Nanobody substitutions against an Exiguobacterium general stress protein

The target is the FMN-binding split barrel domain-containing general stress protein from Exiguobacterium, or possibly one domain of it: MTRTEHLEATRILQHLFNASSFVGIDFGSGPNHHLLYFKRDGNESWLSIEGPWYVHSSGPSFNEDEQLHHLVGLRRERVRSVRLTEDNPNLELTFESGSVLFVNGYHEQYESWQAGDARPLGGEHFLLVAMPQGDLAVFAEDDV

The starting binder is a nanobody of 112 residues: EVQLVESGGGLVQAGGSLRLSCVASGIRLGGSRTAWYRQPPGNERDWVATIVKKYIYPADSVKGRFTVSRDNAKNTLYLQMNSLEPEDTATYYCWDGSSHIWGQGTLVTVSS

The site spans the target's loop residues Glu50 and Gln109 to Glu111, and a largely hydrophobic strand surface formed by Val129, Met131, Ala137 and Phe139. Numbering runs sequentially along each chain and follows no antibody scheme. All structures and effects on binding here come from computation, not experiment. Each variant is built on the reference, the best design so far.

The first variant carries p.Tyr55Lys and p.Gly97Arg, and is predicted to bind more strongly than the starting design. In CDR2, Tyr55 rests on target Phe139 and hydrogen-bonds to target Asp143, whereas lysine only grazes Phe139. In CDR3, Gly97 has no lasting contact, while arginine forms a salt bridge with target Glu50. That charge pair plausibly outweighs the losses, though neither substitution is tested alone. Both enter the reference.

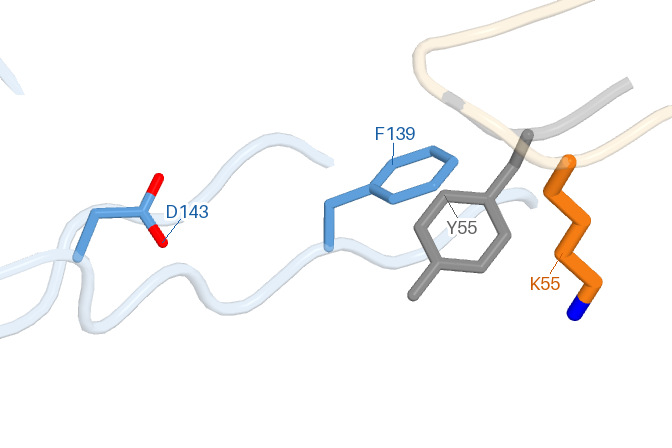
Binder p.Tyr55Lys near target Phe139 and Asp143, with the old side chain gray, the new one orange and target residues blue. These views use one predicted model apiece and draw its polar contacts as dashes; a bond that most other predictions lack is treated as absent in the text.

The p.Arg33Pro and p.Arg97Gln variant is expected to bind far less avidly than the reference. Arg33, in CDR1, normally forms a salt bridge with target Glu111, hydrogen-bonds to Gln114 and leans on Val129. The variant yields no reliable complex, perhaps because it removes positive charges facing both Glu111 and Glu50.

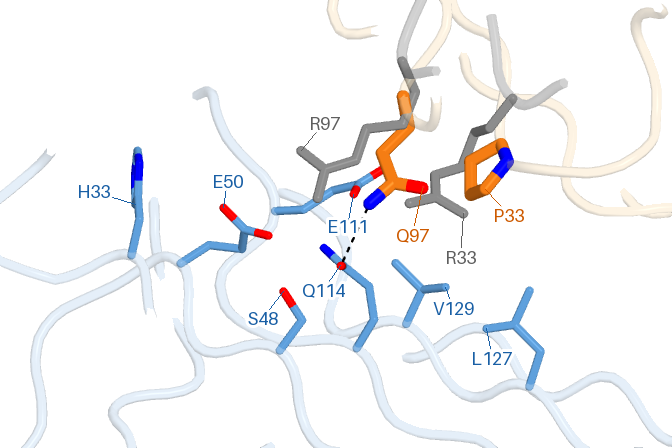
Binder p.Arg97Gln and p.Arg33Pro with target Glu50, Glu111 and Gln114.

With p.Arg33Tyr and p.Lys54Asp, the binder underperforms the reference in the model. Tyrosine still lies against target Glu111 and Val129, but the salt bridge and the hydrogen bond to Gln114 disappear. Position 54 in CDR2 has no steady partner with either side chain.

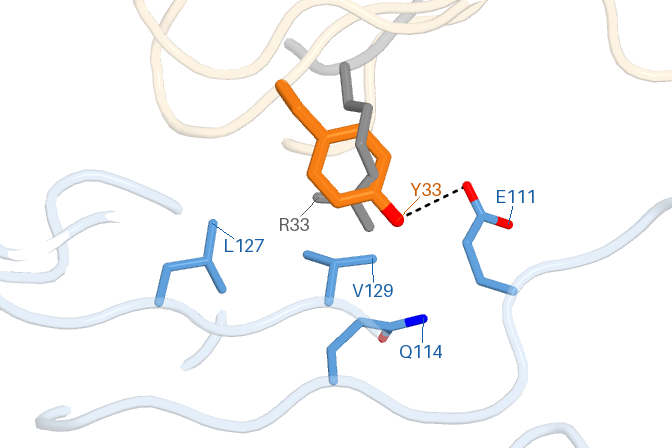
Binder p.Arg33Tyr with target Glu111, Gln114 and Val129.

Introducing p.Val52Phe and p.Ala59Asn lowers predicted affinity. Both lie in CDR2. Phe52 keeps valine's contact with target Phe139 and also reaches Leu127, while Asn59 hydrogen-bonds to target Gln133, which alanine only brushes. These added contacts do not explain the decline.

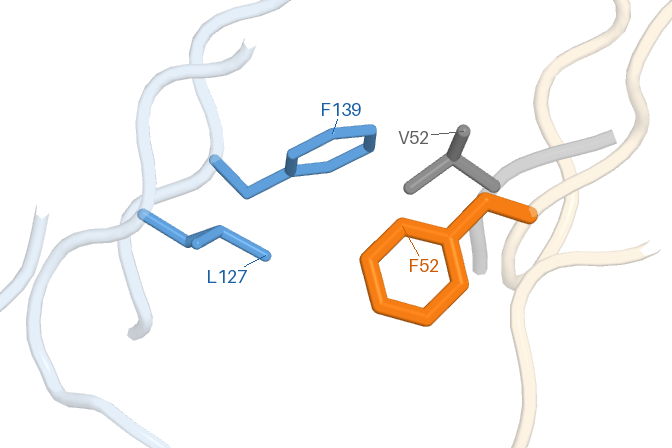
Binder p.Val52Phe with target Leu127 and Phe139.

The binder with p.Lys53Arg roughly matches the reference in predicted binding. Like lysine, arginine at this CDR2 position lies against target Phe139. It also touches Leu127 and hydrogen-bonds to the backbone of Glu124, without evident benefit, so Lys53 stays.

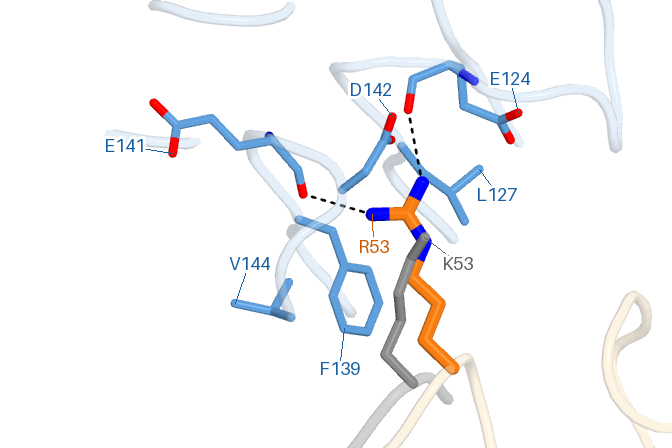
Binder p.Lys53Arg with target Glu124, Leu127 and Phe139.

Given p.Thr50Phe and p.Ala59Ser, the binder is predicted to bind far more weakly than the reference. The model finds no convincing arrangement for the complex. Thr50, in CDR2, sits against target Met131, where a phenyl ring may not fit, but a contribution from Ser59 cannot be excluded.

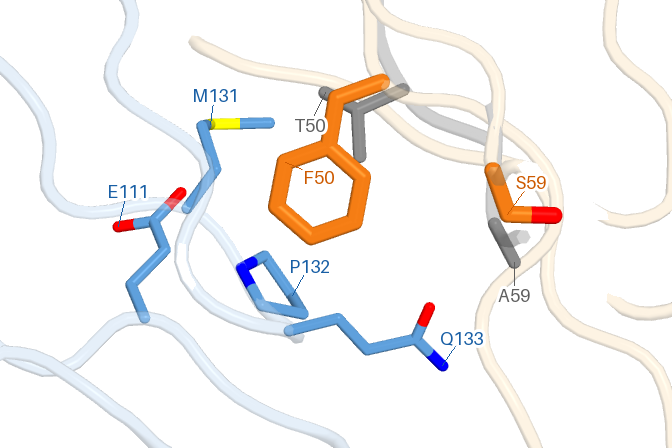
Binder p.Thr50Phe and p.Ala59Ser with target Met131 and Gln133.

The variant with p.Arg33Tyr alone is predicted to bind less avidly than the reference. Here tyrosine hydrogen-bonds to target Glu111 and Gln114 and touches Val129, while binder Val52 loses contact with target Phe139. The substitution is thus unfavorable even without Asp54, suggesting that neutral hydrogen bonds do not replace arginine's charge.

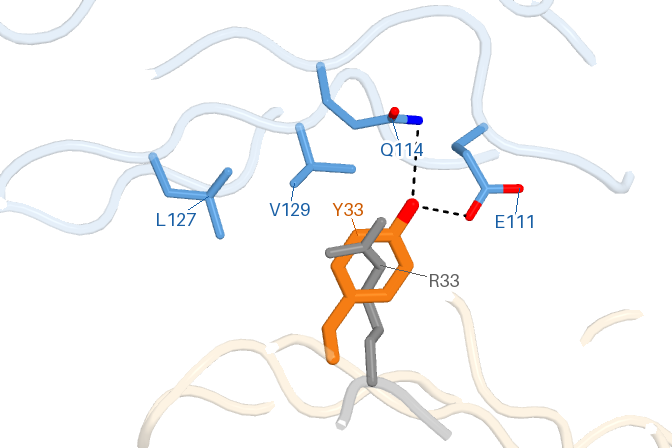
Binder p.Arg33Tyr, made alone, with target Glu111, Gln114 and Val129.

With p.Lys55Leu and p.Tyr57Trp, the modelled binder underperforms the reference. Leucine meets target Phe139 more fully than lysine does. Tryptophan, also in CDR2, keeps tyrosine's contacts with target Met131 and Ala137 and extends to Asp135 and Leu136. However, binder Asp60 now lies near target Asp135, and binder Arg33 loses its hydrogen bond to Gln114. Repulsion between the aspartates may offset the extra packing.

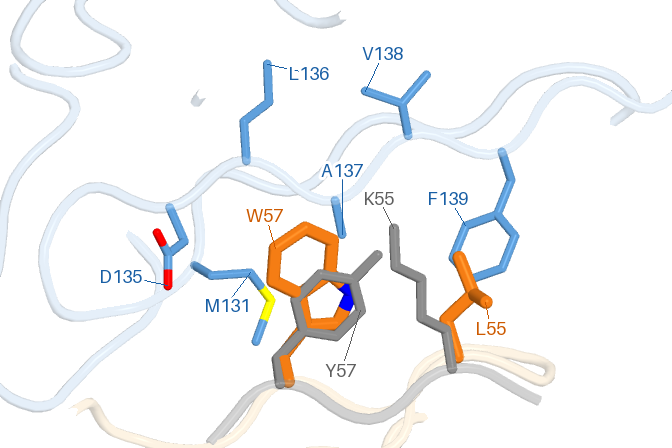
Binder p.Tyr57Trp and p.Lys55Leu with target Met131, Asp135, Ala137 and Phe139.

The single substitution p.Val52Glu sharply lowers predicted affinity. No dependable binding geometry emerges. Valine contacts target Phe139, and a carboxylate on this hydrophobic surface would probably shed water without finding a compensating partner.

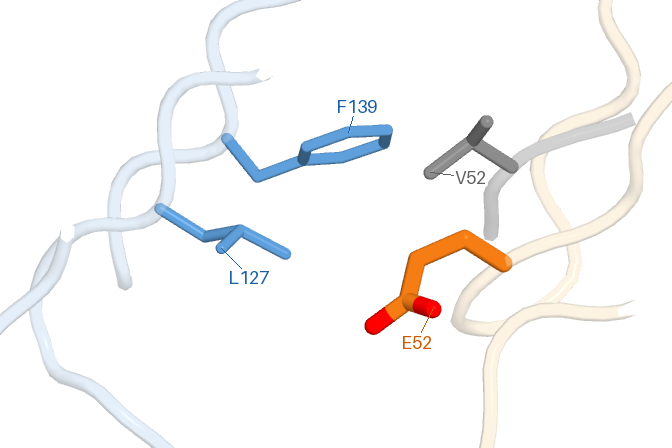
Binder p.Val52Glu with target Leu127 and Phe139.

The binder with p.Tyr57Phe and p.Ala59His falls far below the reference in predicted binding. Phe57 retains target Met131 and Ala137 and adds Phe139. His59 presses on target Gln133, and binder Asp60 loses its backbone hydrogen bond to that residue, as does Arg33 its side-chain bond to Gln114. Histidine may crowd this edge, although the pair cannot be separated here.

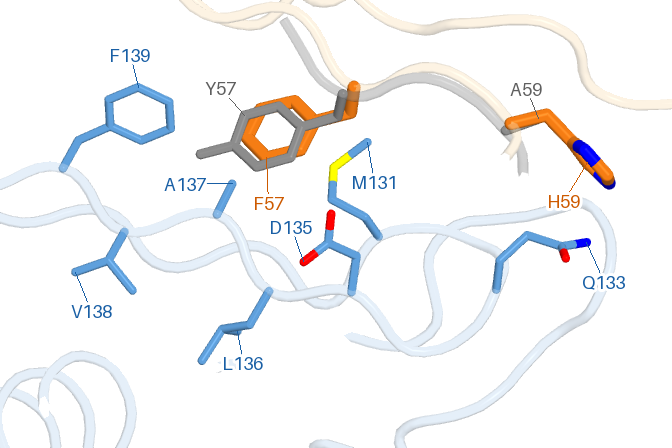
Binder p.Tyr57Phe and p.Ala59His with target Met131, Gln133, Ala137 and Phe139.

Carrying p.Val52Ile and p.Tyr57Ser, the binder is expected to bind more weakly than the reference. Isoleucine adds target Val129 to the Phe139 contact, but serine loses Ala137 and scarcely reaches Met131. Binder Arg33 also gives up its contacts with target Gln114 and Val129. Removing the ring probably leaves the hydrophobic surface poorly covered.

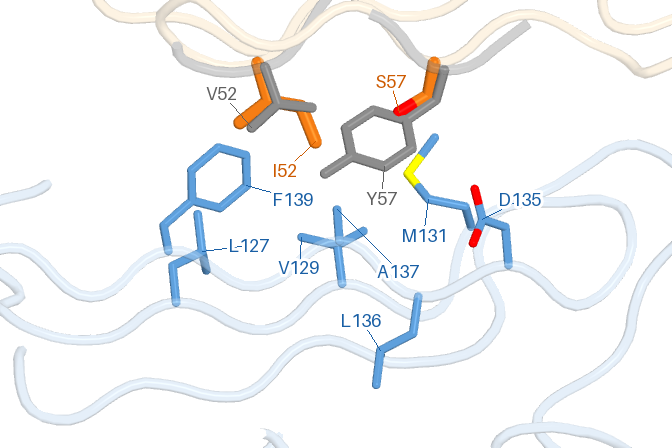
Binder p.Tyr57Ser and p.Val52Ile with target Val129, Met131, Ala137 and Phe139.

The p.Val52Ile and p.Tyr57Phe variant is predicted to bind more avidly than the reference. Ile52 now spans target Val129, Met131 and Phe139, while binder Arg33 leaves Val129. Phe57 covers Met131 and Ala137 and, unlike tyrosine, Phe139. Only position 57 differs from the preceding variant, so the ring is favored over serine. The result also casts suspicion on His59 in the earlier pairing. Both substitutions enter the reference.

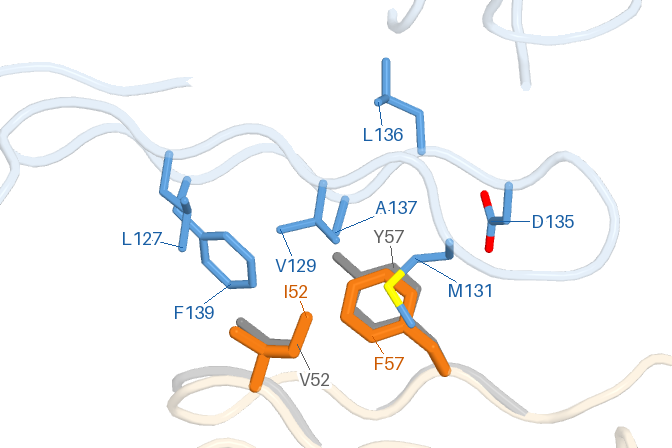
Binder p.Tyr57Phe and p.Val52Ile with target Val129, Met131, Ala137 and Phe139.

With p.Thr50Val, the binder underperforms the reference by a wide computed margin. Valine is about threonine's size, yet hardly touches target Met131. Binder Trp47 picks up that contact, while Ile52 loses target Val129 and Arg33 its hydrogen bond to Gln114. Threonine's hydroxyl may help position its neighbors, but the contacts do not explain so large an effect.

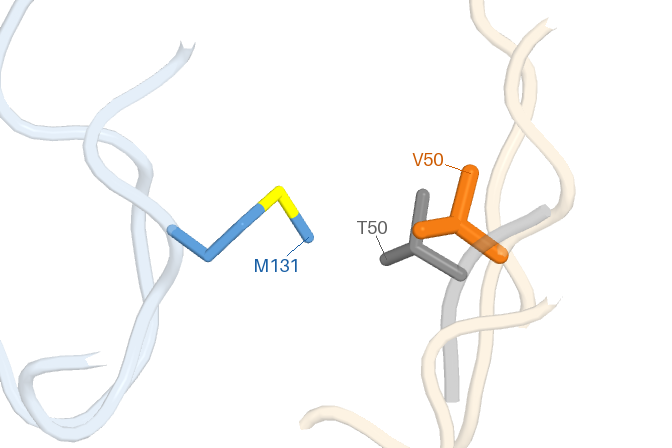
Binder p.Thr50Val with target Met131.

Introducing p.Arg33Trp and p.Ser98Phe lowers predicted affinity. In this reference, Arg33 hydrogen-bonds to target Gln114. Tryptophan instead hydrogen-bonds to Glu111 and lies across it, Gln114 and Val129. Position 98 in CDR3 makes no stable contact before or after. Binder Arg97 loses a salt bridge to Glu111 and Ile52 loses Val129, so the bulky ring may be displacing useful neighbors.

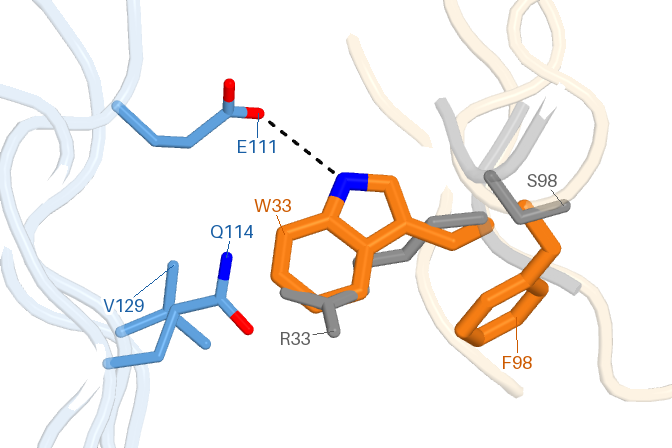
Binder p.Arg33Trp and p.Ser98Phe with target Glu111, Gln114 and Val129.

The binder with p.Arg97Lys is predicted to outbind the reference. Lysine keeps arginine's salt bridges to target Glu50 and Glu111 and also settles against Glu111, although binder Arg33 loses its hydrogen bond to Gln114. The smaller charged group may fit better between the glutamates. Lys97 joins the reference.

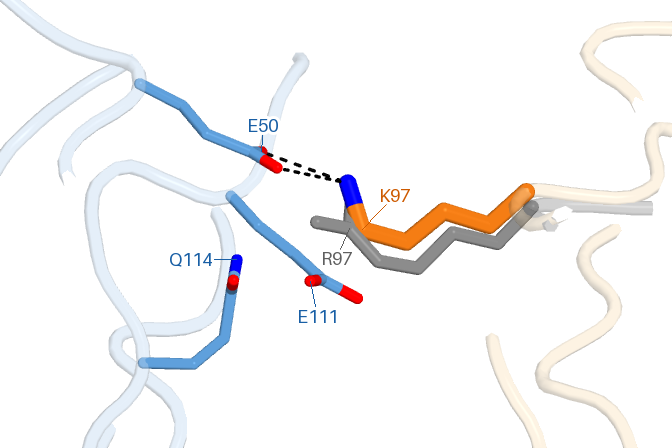
Binder p.Arg97Lys with target Glu50, Glu111 and Gln114.

With p.Arg33Met and p.Ala59Tyr, the binder is expected to bind far more weakly than the reference. No credible complex forms in the model. Methionine cannot supply the salt bridge that Arg33 now makes with target Glu111, and tyrosine adds bulk beside target Gln133. Either could be responsible.

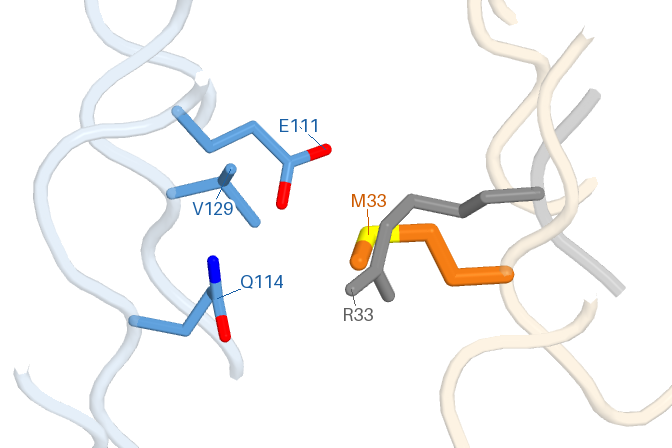
Binder p.Arg33Met with target Glu111, Gln114 and Val129.

The best design overall carries p.Val52Ile, p.Tyr55Lys, p.Tyr57Phe and p.Gly97Lys. It is predicted to bind far better than the start, with a confidently modelled interface: EVQLVESGGGLVQAGGSLRLSCVASGIRLGGSRTAWYRQPPGNERDWVATIIKKKIFPADSVKGRFTVSRDNAKNTLYLQMNSLEPEDTATYYCWDKSSHIWGQGTLVTVSS

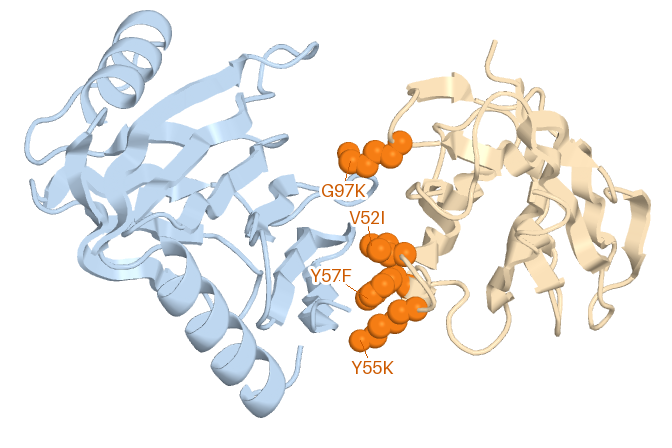
The final complex, with the target pale blue, the binder pale orange and side chains that differ from the start as orange spheres.

The predictions favor positive charge facing target Glu50 and Glu111, supplied by binder Arg33 and Lys97, with lysine preferred to arginine at 97. Over target Val129, Met131, Ala137 and Phe139, they favor Ile52 paired with Phe57, alongside Thr50. Binder Lys53 and Lys55 also meet Phe139, and arginine serves about equally at 53. Framework residues Tyr37, Asp46 and Trp47 hydrogen-bond to target Gln109, and Asp60 to Gln133, though none of these is varied.

The predictions disfavor neutral replacements for binder Arg33, a carboxylate at 52, loss of the ring at 57 and even a conservative change to Thr50. Every variant that enlarges Ala59 also fares worse, though always with a second substitution, so alanine is the safer choice. Extra contacts from a larger side chain are not in themselves a sign of better predicted binding.